# Binder design against an IS200/IS605 family transposase

The target was an IS200/IS605 family transposase from Holdemanella, possibly a single domain of it.

Target sequence: MITITPKVNGMYRSSYSVYLLQYHIVTKYRNPVLQGSVKTSVYKTIEDMLEMFNCIIKEVNGKEDCMYLLIETLSDIKLHRLIQTLKTRSARFARRDYPDTVDKYYWKSYFWNNAYFVSTVSENTLANFETYIRKQGMKSKNRLIK

Starting minibinder: GDDEDDDAELEAELEEVADSPEEWAEILARRSIEGYKEAIEDLEDVELDEAEVASLRAQFIDTMVLQFRQVPGLSRAALEELARRYGLELR

Backbone model:
Amino acid sequence: MITITPKVNGMYRSSYSVYLLQYHIVTKYRNPVLQGSVKTSVYKTIEDMLEMFNCIIKEVNGKEDCMYLLIETLSDIKLHRLIQTLKTRSARFARRDYPDTVDKYYWKSYFWNNAYFVSTVSENTLANFETYIRKQGMKSKNRLIK
Amino acid sequence: GDDEDDDAELEAELEEVADSPEEWAEILARRSIEGYKEAIEDLEDVELDEAEVASLRAQFIDTMVLQFRQVPGLSRAALEELARRYGLELR
Repeated sequence: MITITPKVNGMYRSSYSVYLLQYHIVTKYRNPVLQGSVKTSVYKTIEDMLEMFNCIIKEVNGKEDCMYLLIETLSDIKLHRLIQTLKTRSARFARRDYPDTVDKYYWKSYFWNNAYFVSTVSENTLANFETYIRKQGMKSKNRLIK
Repeated sequence: GDDEDDDAELEAELEEVADSPEEWAEILARRSIEGYKEAIEDLEDVELDEAEVASLRAQFIDTMVLQFRQVPGLSRAALEELARRYGLELR
């Protein structure tokens, strides 16, 4: 059953209690670890988990040292817990499956910075945020790592 | 086993320990503010006009309020004090 809900903290809604959210996360020390197999592993883990949480993925992109997520989520999602779970799982699998590559960048069990950006996205700014995220992916450095 | 110890170390690195809902809310605020600064730094290569920046900041501020409201056990008085401290509007 679809329920009409009032506007919630900068997010305009017409039916379900739904958040349109953007997240930005950064690798620890901004090391460019998100390349090759590590990048593929992290993206797959995050995308798989977002689907498990019933999030609709609008855009997932990033640079060698950061990721942007534009997602739609149903109702009472815990904003901090969601991103912490994504960080923990993606770091764990990347380190487990590609330890030689990850160890080039991190001498301890590091991967992500503790900081994260999260914000609602209004209908007035949705197209702009999708463009910003695509531009960030397009502006990723093409510099080769030998 | 050893894998559990590695996981606990990683989780401890990602999580600070808080003794109260108020302390946890302050940790969330600091992480969010630092994250906002990092995000803006990465967006410097994208041309944003002043209205777009103001809109982004306003949405970030509203989202901080939402995060505070998600802190279990945070009293209304504590929420109001945090809102005052960070210049947030409660709606």

Every structure and binding effect described here was predicted by computation, not measured.

Round 1. The mutation Leu14Gln replaced a leucine in the binder's first helix that lay against the target's Lys87 and Thr88 and made a backbone hydrogen bond to Gln84. Computed binding went down sharply. No reliable pose emerged, perhaps because a polar amide was a poor substitute for leucine's nonpolar packing.

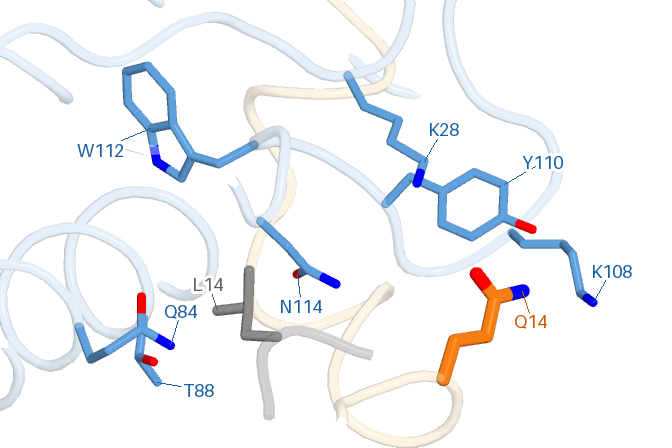
Leu14Gln overlaid on the earlier pose near target Gln84 and Thr88, with the old side chain gray, the new one orange and target residues blue. In every panel, a dashed line is a polar contact in that particular model; the text goes by what most predictions agree on, which may be fewer bonds.

Round 2. Leu28Gln changed a residue in the binder's second helix that rested on the target's His80. The variant underperformed the starting design by a wide margin in silico. It could not be placed with confidence, suggesting that the histidine ring favored a hydrophobic neighbor.

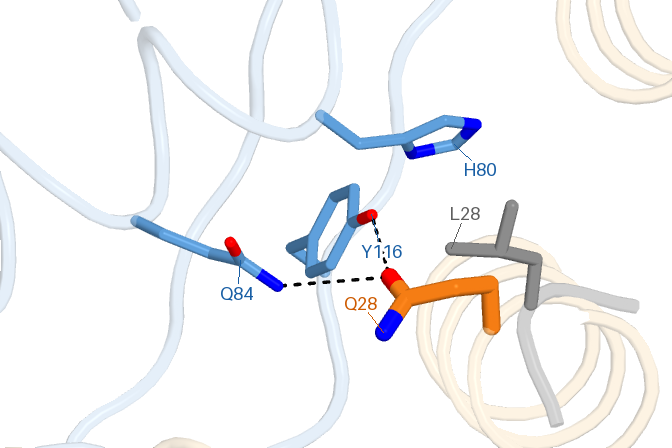
Leu28Gln beside target His80, Gln84 and Tyr116.

Round 3. In the binder's third helix, Gln59 touched the target's Thr120 and hydrogen-bonded to the backbone of Ser122. Gln59Val was predicted to weaken binding greatly. The pose became uncertain. Valine has no polar side-chain group and its β-branch suits helices poorly; either could have mattered.

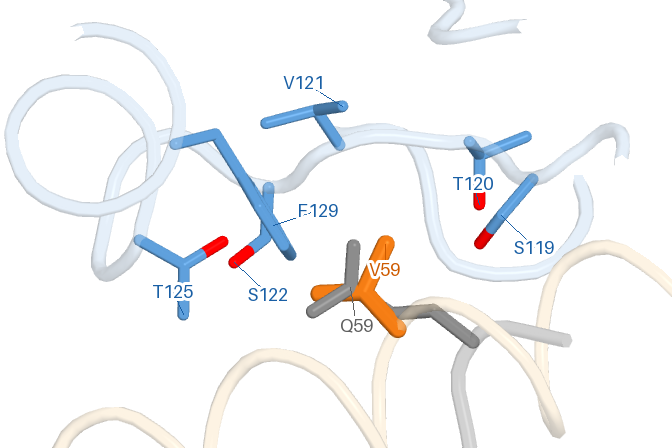
Gln59Val overlaid on the earlier pose near target Thr120 and Ser122.

Round 4. Glu13Ser removed a first-helix glutamate that formed a salt bridge with the target's Lys28, touched Tyr110 and made a backbone hydrogen bond to Asn114. Predicted affinity was about the same, and the mutation was not kept. Serine made no lasting target contact, so those interactions apparently contributed little.

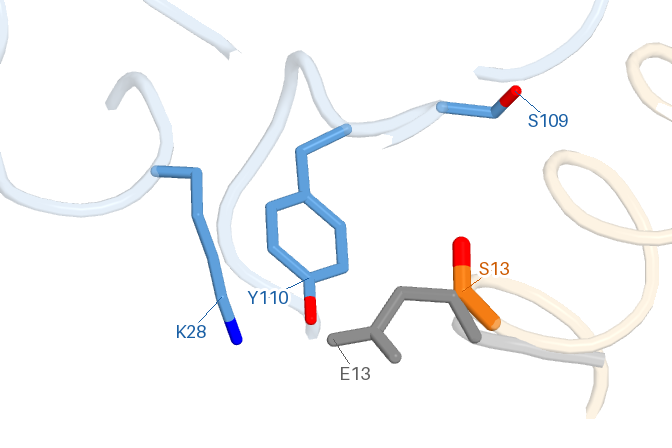
Glu13Ser near target Lys28 and Tyr110.

Round 5. Leu66Phe enlarged a third-helix residue that packed against the target's Tyr19. It was predicted to diminish binding severely. No dependable pose was found, possibly because the rigid ring was too bulky for the site.

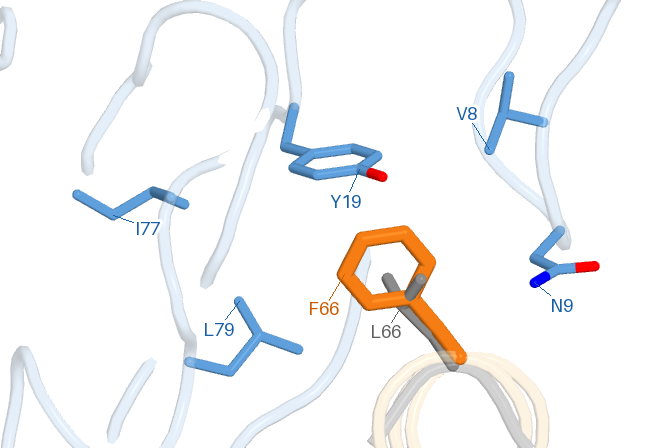
Leu66Phe overlaid on the earlier pose near target Tyr19, Ile77 and Leu79.

Round 6. Ala39Met lengthened a second-helix side chain facing His24 and Phe117 on the target's strands. Computed binding went up, and this became the running best. Methionine kept both partners, and its flexible, nonpolar chain probably filled the space against their rings more fully. Binder Arg31 and Gln67 also gained packing on target Tyr116, while binder Leu14 lost its hydrogen bond to target Gln84.

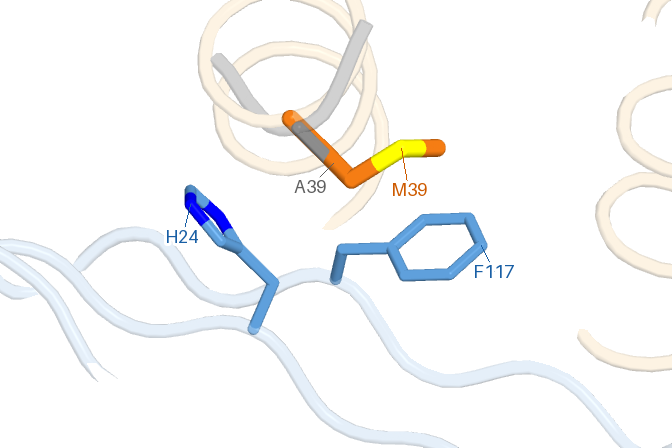
Ala39Met with target His24 and Phe117.

Round 7. Gln59Ile revisited a binder position that now made a backbone hydrogen bond to the target's Ser119. Predicted affinity was lower than for the running best. Isoleucine packed on Ser119 without that bond, the pose shifted, and binder Gln67 lost its packing on target Tyr116. As with valine, a nonpolar, β-branched residue seemed ill suited here.

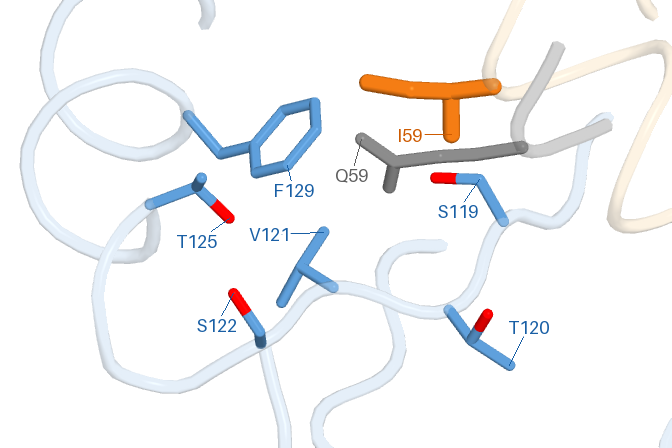
Gln59Ile near target Ser119, Thr120 and Ser122.

Round 8. Arg31Ala/Asp45Ala/Glu52Gln changed three binder sites. Arg31, in the second helix, lay against the target's Asn114 and Tyr116 and shared a backbone-to-backbone hydrogen bond with the latter. Loop residue Asp45 had no stable contact, and third-helix Glu52 grazed target Asn128. The combination underperformed badly in silico. In a shifted pose, Ala31 kept only the Tyr116 contacts, and binder Glu34 left target Ala115. New hydrogen bonds, from Ala45's backbone to target Lys139 and from Gln52 to Asn128, evidently did not compensate, though no single mutation could be blamed.

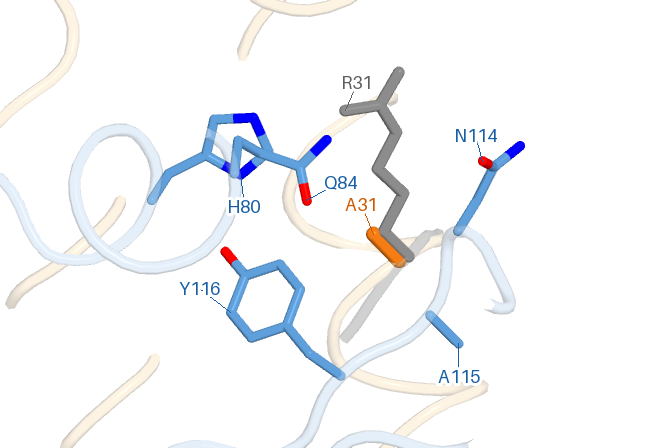
Arg31Ala near target Asn114, Ala115 and Tyr116.

Round 9. Next came Glu38Asn/Gln59Ser/Leu66Ile. The binder's second-helix Glu38 packed on target Val26 and held Arg30 through a salt bridge and a backbone hydrogen bond. Binder Gln59 had its backbone bond to target Ser119, and binder Leu66 touched target Tyr19 and Leu79. Together the mutations were predicted to strengthen binding, and all three entered the running best. Asn38 lost only the salt bridge, Ser59 preserved the backbone bond, and Ile66 merely brushed target Leu79 and Thr120. Binder Asp42 gained packing on target His24. These contacts did not clearly explain the gain, and no mutation could be credited alone.

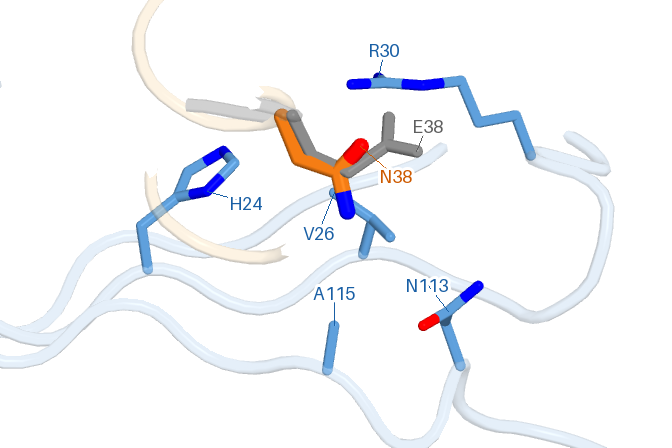
Glu38Asn near target His24, Val26 and Arg30.

Round 10. Leu48Gln altered a binder loop residue with no persistent target contact. Computed binding went down steeply. Glutamine made no such contact either, but the pose moved, binder Arg31 lost its hold on target Tyr116, and binder Ser59 lost its bond to target Ser119. The leucine may have supported the binder's own fold.

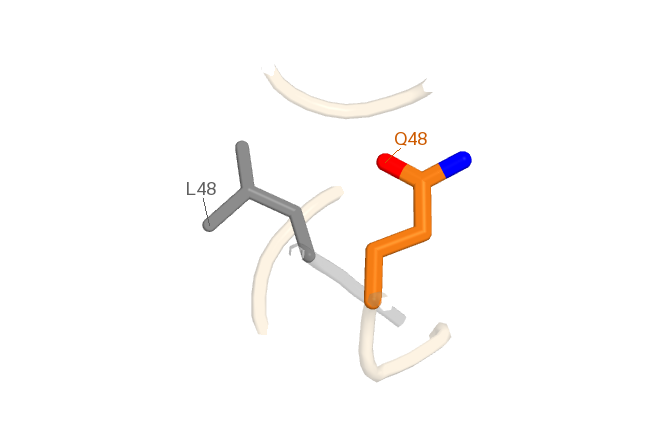
Leu48Gln, with the old binder overlaid on the new pose and no target residue close enough to draw.

Round 11. Thr63Ser removed a methyl group from a third-helix residue that packed on the target's Val118 and Ser119 and hydrogen-bonded to the backbone of Thr120. It was predicted to weaken binding. Serine touched the same two residues but bonded to Val118's backbone instead. Binder Ser59 switched its bond from target Ser119 to Thr120, and binder Glu13 left target Lys28 and Tyr110. The methyl probably helped seat the hydroxyl against this strand.

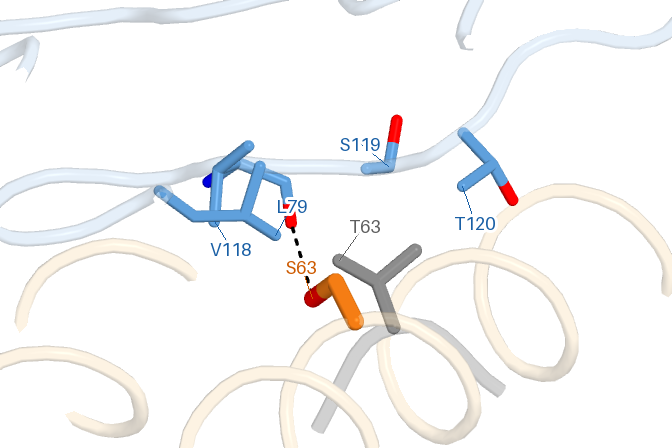
Thr63Ser beside target Val118, Ser119 and Thr120.

Round 12. Asn38Met replaced the binder asparagine that touched the target's Val26 and made a backbone hydrogen bond to Arg30. The variant matched the running best in silico and was set aside. Methionine retained both contacts and reached target Asn113, while binder Glu11 met target Thr88. Position 38 seemed tolerant, plausibly because a backbone bond requires no particular side chain.

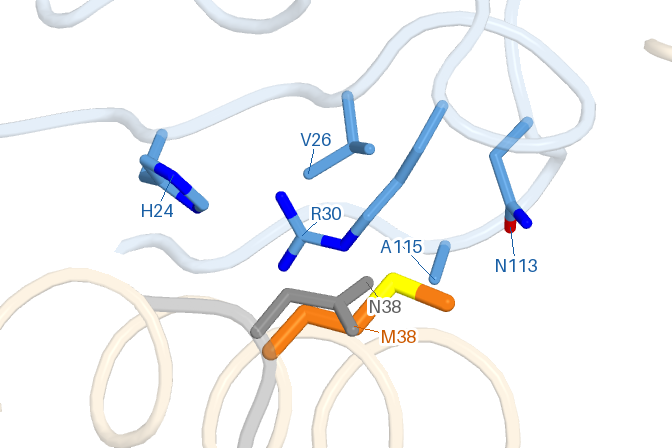
Asn38Met near target Val26, Arg30 and Asn113.

Round 13. Glu41Asp shortened a second-helix side chain that formed a salt bridge with the target's Arg30. Computed binding hardly changed, so the running best stood. Aspartate scarcely reached the arginine, and binder Glu11 again met target Thr88. The bridge was apparently dispensable.

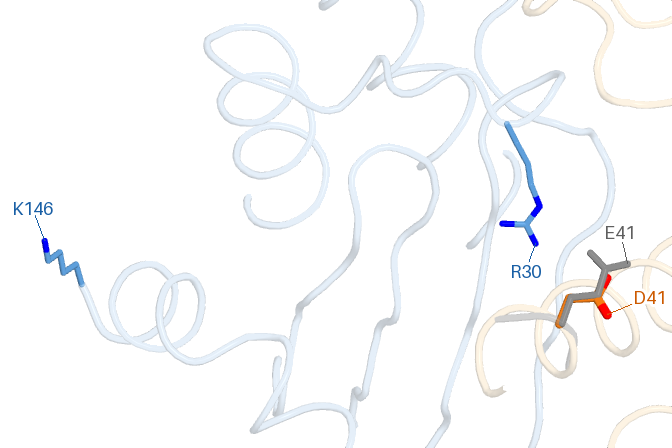
Glu41Asp near target Arg30 and Lys146.

Round 14. Ile61His changed a third-helix residue that had no regular contact with the target. The variant outperformed the running best in silico and replaced it. Histidine also stayed clear of the target, while the pose shifted and binder Glu13 lost target Lys28 and Tyr110. The contacts did not explain the improvement; an effect within the binder was possible.

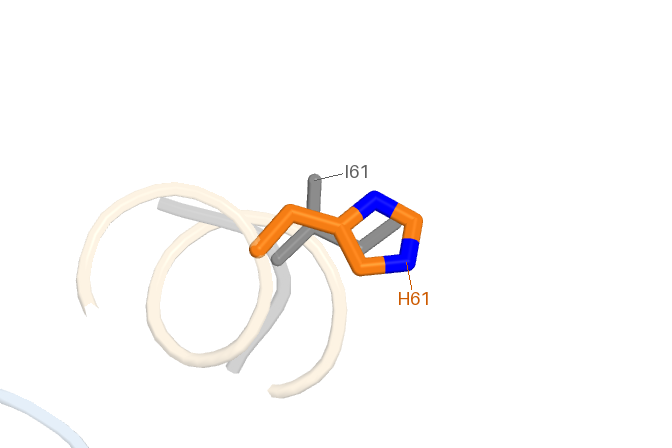
Ile61His, with no target residue close enough to draw.

Round 15. Glu41Pro put proline in place of the binder glutamate paired with the target's Arg30. Predicted affinity held level, and the mutation was dropped. Proline had no lasting contact. In a shifted pose, binder Asp42 gained a salt bridge to target Lys63 and a backbone hydrogen bond to Tyr68, but approached the like-charged Asp65. Binder Arg31 and Gln67 lost packing on target Asn114 and Tyr116, respectively. Gains and losses may have balanced.

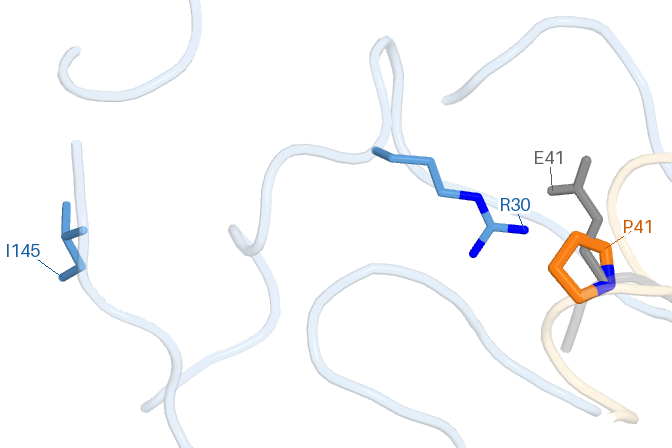
Glu41Pro near target Arg30 and Ile145.

Round 16. Arg31Tyr replaced the binder arginine that touched the target's Asn114 and bonded backbone to backbone with Tyr116. It was predicted neither to boost nor to diminish binding, and was not retained. Tyrosine lost the bond but spread across target His80, Asn114, Ala115 and Tyr116, perhaps an even trade. Binder Asp7 also paired with target Arg92, and binder Leu10 met target Ala91.

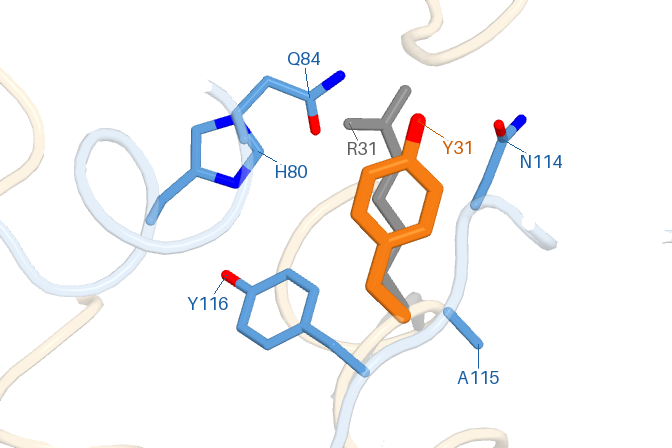
Arg31Tyr among target His80, Asn114, Ala115 and Tyr116.

Round 17. Leu10Ala/Glu11Tyr/Glu41Gln changed the binder's first-helix Leu10, which lay on the target's Gln84, and two glutamates, which formed salt bridges with target Arg81 and Arg30, respectively. Computed binding stayed about level, leaving the running best in place. Ala10 and Tyr11 made no stable contacts, and Gln41 only skimmed Arg30. The lost interactions therefore seemed to matter little, at least in combination.

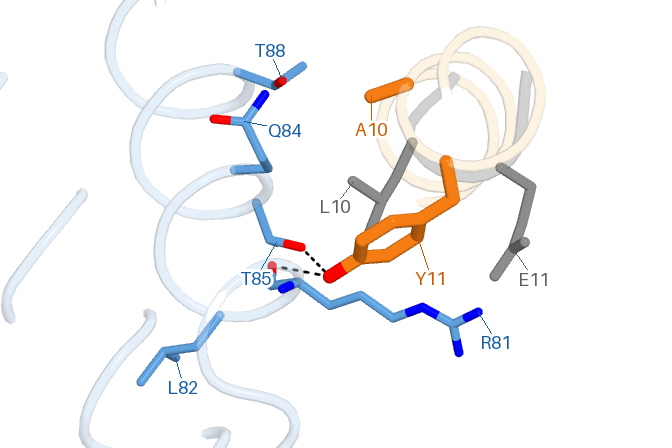
Leu10Ala/Glu11Tyr near target Arg81, Gln84 and Thr88.

Round 18. Trp24Gln/Met39Pro/Thr63Ser altered three binder residues: second-helix Trp24 on the target's His80, Met39 on target His24 and Phe117, and Thr63 along target Val118 to Thr120. Predicted affinity was far lower. No trustworthy pose remained. Thr63Ser had already been unfavorable alone, and losing the tryptophan ring or placing proline in a helix could have added to the damage, but their shares were unresolved.

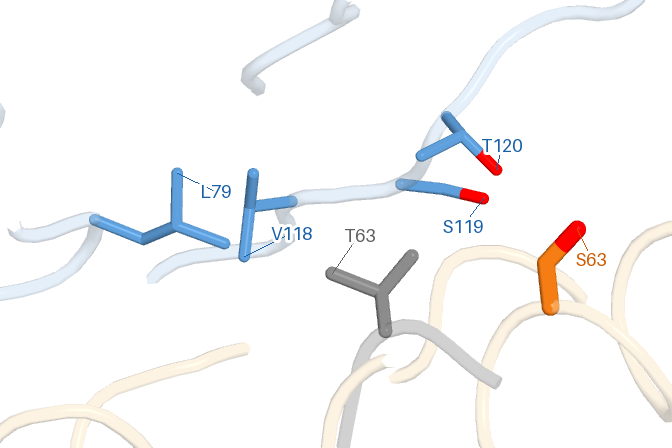
Thr63Ser overlaid on the earlier pose near target Val118, Ser119 and Thr120.

The overall best was the design from round 14, carrying Glu38Asn/Ala39Met/Gln59Ser/Ile61His/Leu66Ile. It far outperformed the starting design in silico, and its interface was predicted with confidence.

Final sequence: GDDEDDDAELEAELEEVADSPEEWAEILARRSIEGYKNMIEDLEDVELDEAEVASLRASFHDTMVIQFRQVPGLSRAALEELARRYGLELR

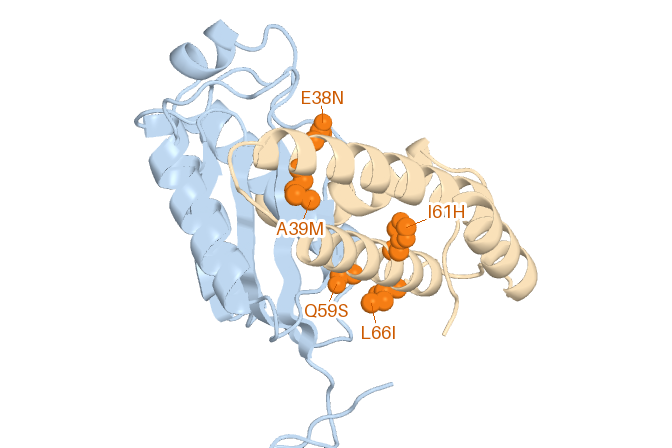
The final complex, with the target pale blue, the binder pale orange and side chains that differ from the start as orange spheres.

The predictions favored a binder whose second and third helices covered the target's His24, His80 and the stretch from Tyr116 to Thr120. On the binder, that meant methionine rather than alanine at 39 against target His24 and Phe117, hydrophobic Leu28 with Trp24 beside it on target His80, and threonine at 63 for both packing and hydrogen bonding. Binder Tyr36, Phe60 and Gln67 also lined this surface but were never varied.

Binder position 59 did best with a polar residue and 66 with an aliphatic one, although serine and isoleucine were tested there only together with Asn38. Histidine was favored at 61 for unclear reasons. The salt bridges from binder positions 11, 13, 38 and 41 appeared expendable, and position 31 accepted arginine or tyrosine. The predictions argued against glutamine in place of the binder's leucines at 14, 28 or 48, valine or isoleucine at 59, serine at 63 and phenylalanine at 66.